Biochemist: The target is an SRPBCC domain-containing protein from Hyphomicrobiales.

Target sequence: MNDTSTGTRAVIVERELPYPPEKIWRALTEPHLIAEWLAKTDFNAVTGHRFTVKIDPQPDRSFVFACEVTAVEPHKVLTYTWNSVGDESGNGLRSTVTWRLTATPTGTLLRMEQSGFAPDRPHFYHGARMGWPQFVTKLEEVLARID

Starting minibinder: DDDDDDLFSKLGNADDEEGLEQFARAVVEFYRRNQLTPAQLQEFIDMLMFWLKNKKLAEAFERLVRRFLNQ

The predicted pose of the binder on its target:
Amino acid sequence: MNDTSTGTRAVIVERELPYPPEKIWRALTEPHLIAEWLAKTDFNAVTGHRFTVKIDPQPDRSFVFACEVTAVEPHKVLTYTWNSVGDESGNGLRSTVTWRLTATPTGTLLRMEQSGFAPDRPHFYHGARMGWPQFVTKLEEVLARID
Amino acid sequence: DDDDDDLFSKLGNADDEEGLEQFARAVVEFYRRNQLTPAQLQEFIDMLMFWLKNKKLAEAFERLVRRFLNQ
Repeated sequence: MNDTSTGTRAVIVERELPYPPEKIWRALTEPHLIAEWLAKTDFNAVTGHRFTVKIDPQPDRSFVFACEVTAVEPHKVLTYTWNSVGDESGNGLRSTVTWRLTATPTGTLLRMEQSGFAPDRPHFYHGARMGWPQFVTKLEEVLARID
Repeated sequence: DDDDDDLFSKLGNADDEEGLEQFARAVVEFYRRNQLTPAQLQEFIDMLMFWLKNKKLAEAFERLVRRFLNQ
């Protein structure tokens, strides 16, 4: 029996950032900042709030993730679902994104985890594995610019 | 699986023509190894194009993937 038969995979990105957790929290939760590193969204840090993340690789084509906030611990933990839409068979991506901020002597340890990747749809896992480090790099650029 | 992780772990930056070609070939190999459907391949391409952020690079990437599928 192997790991693929017993569970799902997760993508993890960690960064030590030289900012207080409050600053990083703003970048994770304010829609105008989210739009600079991830996507235009109507995010609100309230448990039960539903929002979308729309990927538009072409003007006439988009891929949409449906999301729901499931946990909010201000300046510490933000969790939301991250599910694909438009799958008539009923089984697209079903996952959870968790952001965790841990204060350190020099700043904050940022940890992003997306979990729940089923082994029979491996392209979602590999897309996320390559994509999240790029988005986190953009997040760092936003953090360096704002006060 | 480990083979798929290795497939993408050796890619350089996709900022120039040679790096973009290596990336596109890796996507085609991934598609074939995992017996993805055409719809799943398109989902993967769309996710990667969004990540690239440069529209000209993203369009070139998709063209390269389609070209290498026919080889």

Structural biologist: Every structure and outcome here is predicted, not measured.

Biochemist: What does L36→M + D46→S + W51→F + E62→L do to the binder?

Structural biologist: The modelled interface deteriorates sharply, leaving no reliable placement. Originally, L36 meets target P122, W51 meets target G131 and Q134, and both acids form salt bridges with target R61. Losing those charges may hurt, but no mutation is isolated.

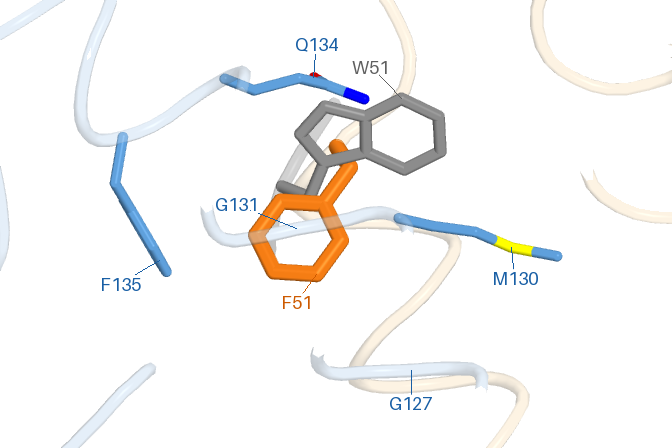
W51→F near target G131 and Q134, with old side chains gray, new ones orange and target residues blue. The close-ups each come from a single predicted structure, whose polar contacts are dashed; the discussion ignores those that don't recur across predictions.

Biochemist: And N34→Y, in the second helix?

Structural biologist: The modelled interface deteriorates. Both side chains rest against target P122, so the contacts don't explain why.

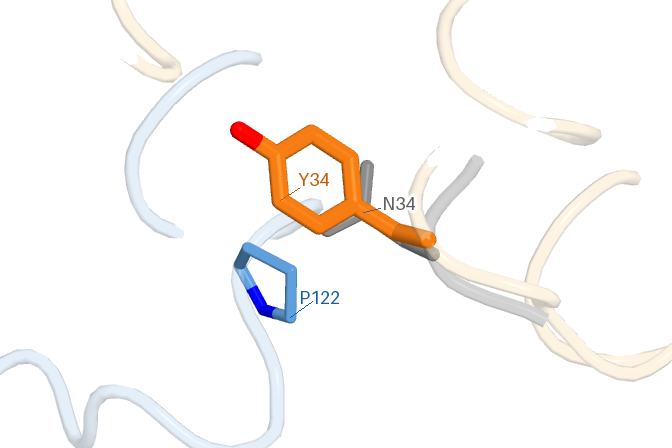
N34→Y beside target P122.

Biochemist: What about D1→Q + F30→M + E43→K + F50→E?

Structural biologist: A severe deterioration, with no dependable binding position predicted. In the parent sequence, F30 lies against target P122, H123 and H126, E43 hydrogen-bonds to target H123, and F50 covers target I55 and F135. Putting a charge against those hydrophobic residues is one plausible cause among several.

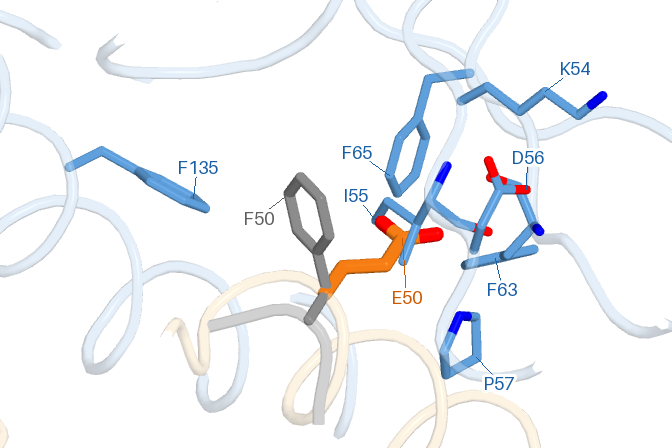
F50→E overlaid on the earlier pose, near target I55, P57 and F135.

Biochemist: How does A60→L fare, in the fourth helix?

Structural biologist: The modelled interface improves, making this the parent sequence. Neither residue has steady contact with the target. Leucine might fill out the binder's own core, but that is conjecture.

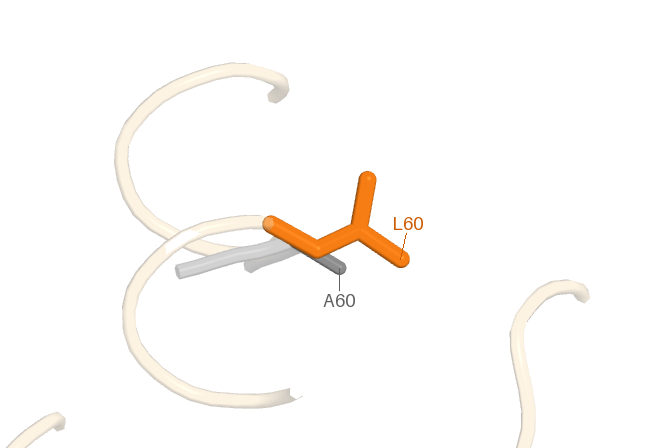
A60→L, with no target residue close enough to draw.

Biochemist: What happens with D4→F, in the first helix?

Structural biologist: The modelled interface deteriorates greatly. D4 has no steady partner in this parent sequence, and the ring only grazes target M130. Meanwhile, binder F8, F23 and E43 lose contact with target H126, M130 and F63, respectively, which may outweigh gains elsewhere.

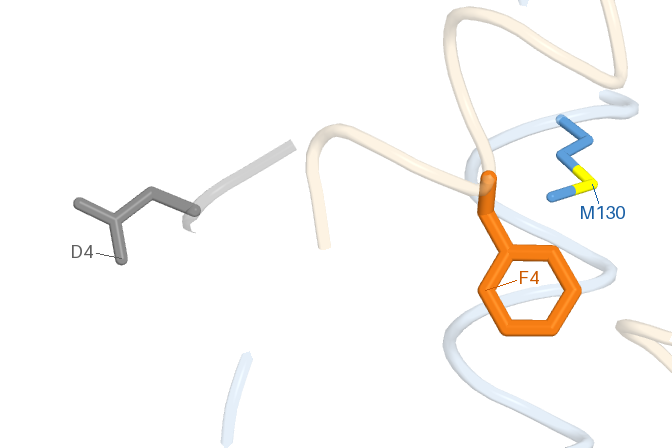
D4→F near target M130, with the old binder overlaid on the new pose.

Biochemist: And E43→L, in the third helix?

Structural biologist: It makes the modelled interface deteriorate. Leucine keeps contact with target F63, reaches F124 and removes a like charge near target D87, but it cannot make glutamate's hydrogen bond to target H123. That bond may matter more.

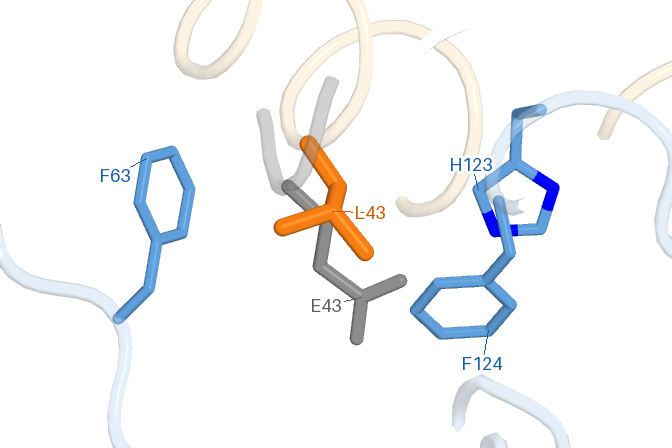
E43→L among target F63, H123 and F124.

Biochemist: What does L36→F do, in the loop before that helix?

Structural biologist: The modelled interface improves, and the mutation joins the parent sequence. Leucine reaches just target P122, whereas phenylalanine also meets H123 and H126, probably because a flat ring suits proline and histidine surfaces. Binder F30 gives up some of that patch, while binder D4 gains a hydrogen bond to target H126 and a salt bridge to R129.

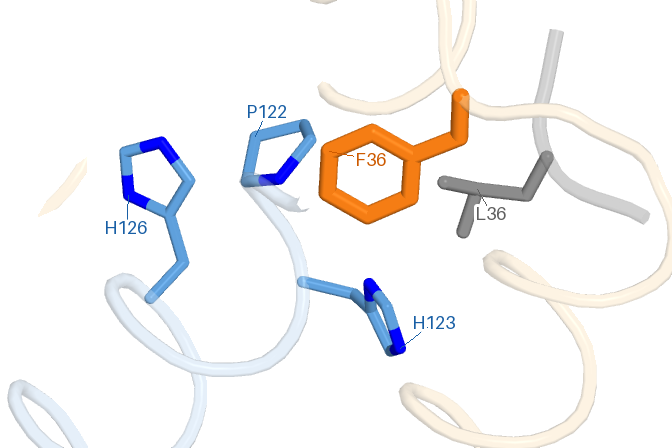
L36→F against target P122, H123 and H126.

Biochemist: How about F8→N + F36→L + D46→F + K55→N?

Structural biologist: Here the modelled interface deteriorates badly. Position 8 loses target P133 and Q134, position 36 loses target H126, and position 46 trades its salt bridge with target R61 for simple contact. N55, like the lysine, only brushes the target's loop around Q58. The blame cannot be apportioned.

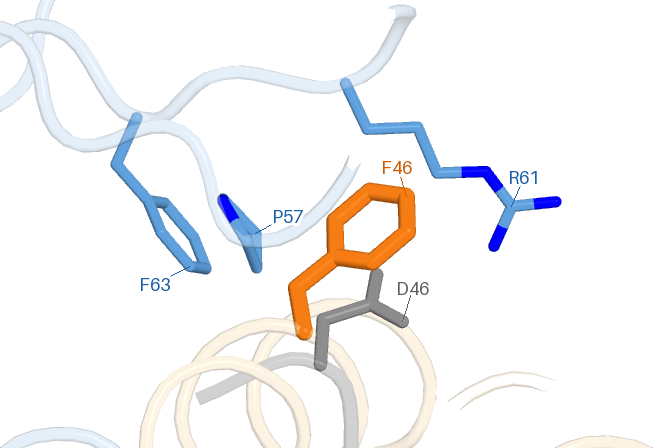
D46→F near target P57, R61 and F63.

Biochemist: And D4→F + N34→E + F50→H + K55→Q?

Structural biologist: The modelled interface improves, and all are carried into the parent sequence. F4 gives up aspartate's polar bonds but lies across target H126, R129 and M130. E34 hydrogen-bonds to target H126, which asparagine only skimmed. H50 keeps target I55 and P57 while losing D56 and F135, and Q55 reaches target P59. None earns individual credit, though the earlier result with D4→F suggests that its effect depends on context.

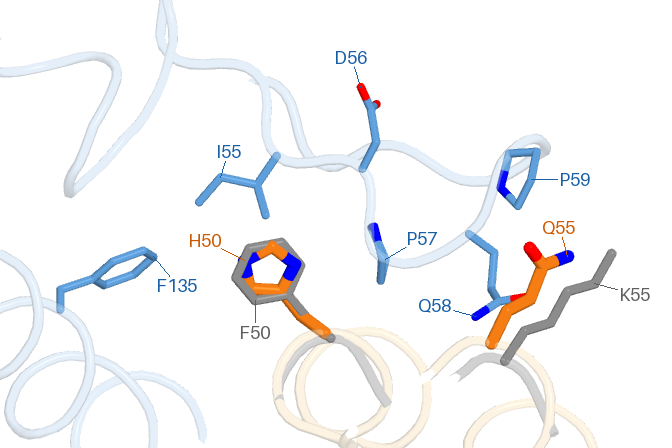
F50→H + K55→Q near target I55, P57 and P59.

Biochemist: What comes of L7→F, in the first helix?

Structural biologist: A large deterioration in the modelled interface. Leucine touches target M130, whereas phenylalanine finds no stable partner, and binder L11 loses M130 too. The ring may be too bulky to let this helix settle.

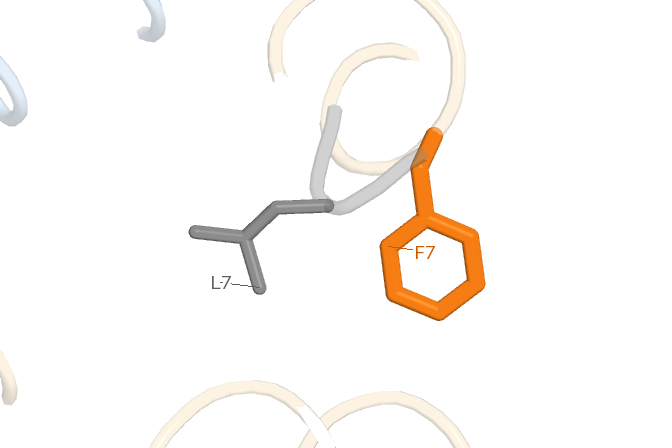
L7→F, with the old binder overlaid on the new pose and no target residue close enough to draw.

Biochemist: And H50→K?

Structural biologist: The modelled interface deteriorates markedly, and the binder shifts. Lysine leaves histidine's place by target I55 and P57 for R61 and F63, hydrogen-bonding to the backbone of target S62. Binder E34 also loses its bond to target H126. A ring probably fits the original site better than a long, charged chain.

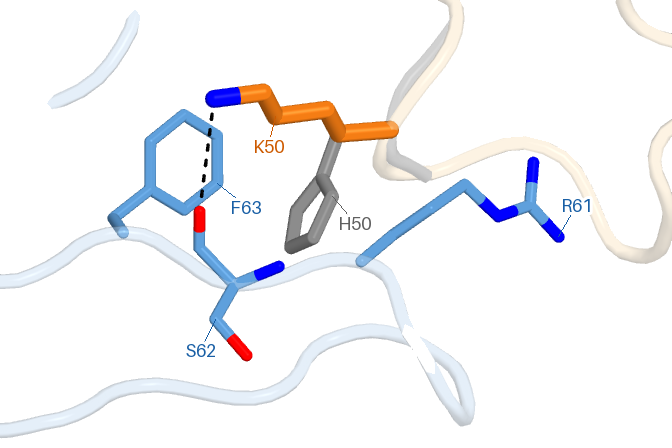
H50→K near target R61, S62 and F63, with the old binder overlaid on the new pose.

Biochemist: What about F4→L + E43→A + D46→E + E62→K?

Structural biologist: That variant's modelled interface deteriorates. Position 4 loses target H126, position 43 loses its hydrogen bond to target H123, and both salt bridges to target R61 disappear, even though position 46 stays acidic. Any of these could contribute.

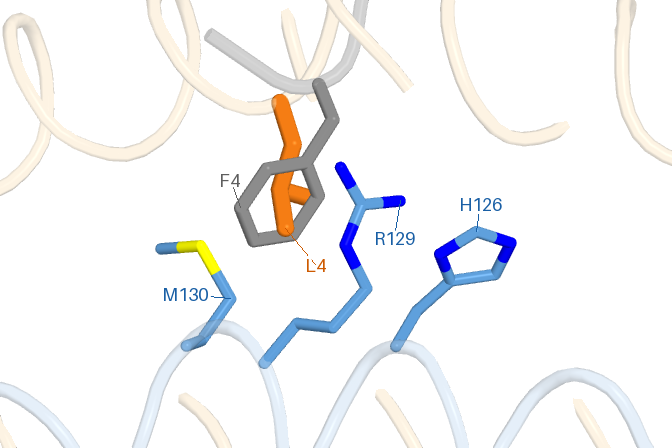
F4→L near target H126, R129 and M130.

Biochemist: How does L11→M compare?

Structural biologist: The modelled interface is essentially unchanged, so the parent sequence stays. Either hydrophobic side chain meets target M130.

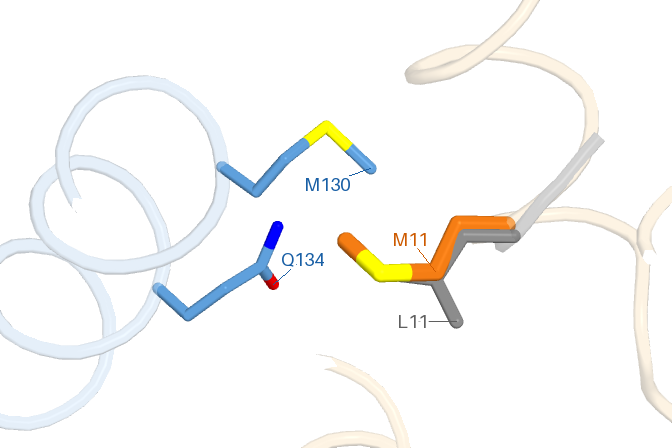
L11→M near target M130 and Q134.

Biochemist: And L48→M, in the third helix?

Structural biologist: The modelled interface deteriorates steeply. Methionine touches target M130 as leucine does, but binder F4 and L7 lose that residue. Leucine's branched shape may help organize the cluster around it.

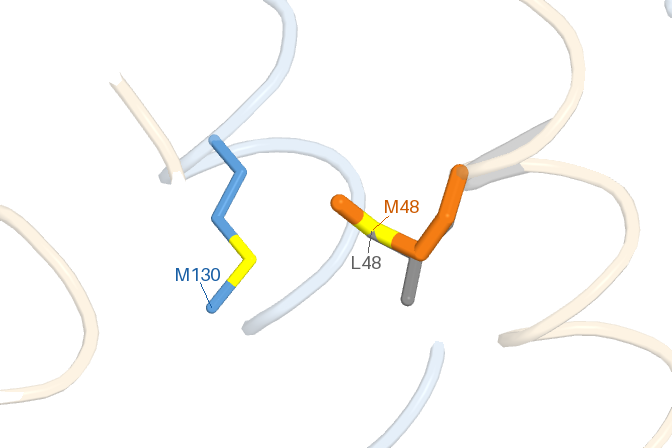
L48→M beside target M130.

Biochemist: What does L11→F + F36→W + E43→T + E62→Y do?

Structural biologist: Substantial deterioration of the modelled interface follows. F11 retains target M130, but binder F4 and L7 lose it. W36 misses target H126, T43 touches target H123 without glutamate's hydrogen bond, and Y62 forfeits the salt bridge to target R61. The effects cannot be separated.

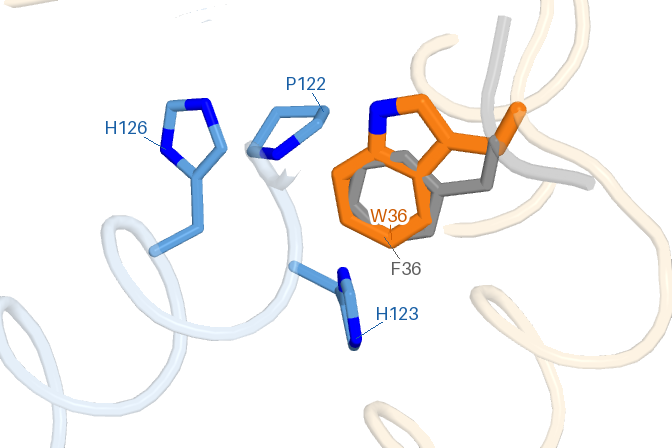
F36→W near target P122, H123 and H126.

Biochemist: And A58→S, in the fourth helix?

Structural biologist: The modelled interface holds about steady, and the parent sequence is retained. Both small residues make only glancing contact with target Q58, and binder Q55's loss of target P59 has little apparent effect.

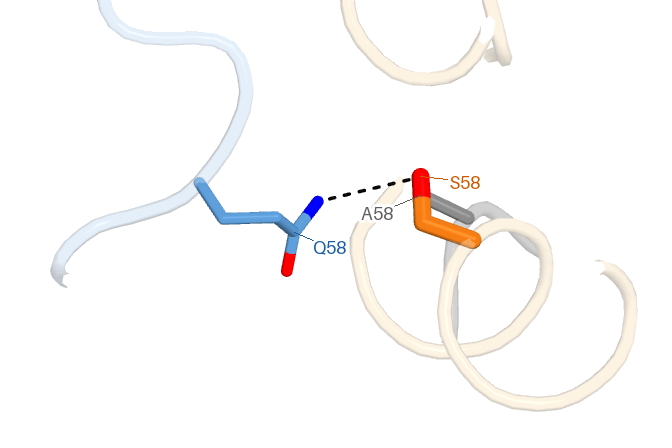
A58→S near target Q58.

Biochemist: Which design comes out best overall?

Structural biologist: The one carrying D4→F + N34→E + L36→F + F50→H + K55→Q + A60→L. Its modelled interface is confidently predicted and greatly improved over the start.

Final sequence: DDDFDDLFSKLGNADDEEGLEQFARAVVEFYRREQFTPAQLQEFIDMLMHWLKNQKLAELFERLVRRFLNQ

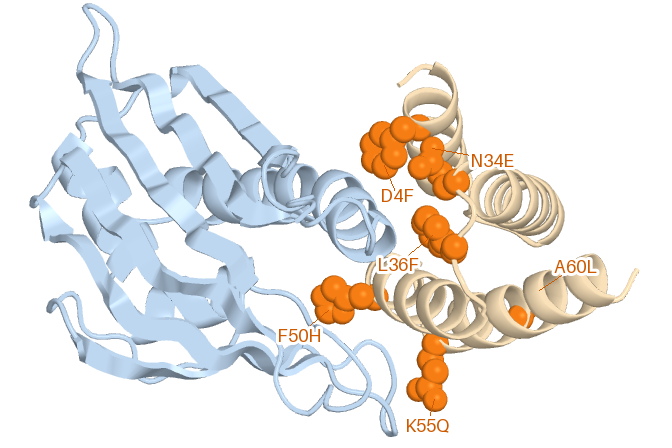
The final complex, with the target pale blue, the binder pale orange and side chains that differ from the start as orange spheres.

Biochemist: So what does this target want from a binder?

Structural biologist: The predictions favor a hydrophobic cluster around target M130, made by binder F4, L7, F8, L11 and L48. Position 11 tolerates methionine, but 7 and 48 appear to need leucine's fit. They also favor phenylalanine at binder position 36, against target P122, H123 and H126, and leucine at 60, away from the interface.

Binder F44, M47 and W51 cover the target's helical surface from H123 to F135, though none is varied alone. Polar partners surround this core: binder E43 hydrogen-bonds to target H123 and E34 to H126, while binder D46 and E62 pair with target R61. Of those, the case for E43 is the most direct. At binder position 50, a ring seems to suit target I55 and P57.

The predictions argue against lysine at binder position 50, tyrosine at 34, phenylalanine at 7, methionine at 48 and losing the hydrogen bond at 43. Less certainly, they discourage removing the acids facing target R61, or introducing phenylalanine at 4 without supporting mutations.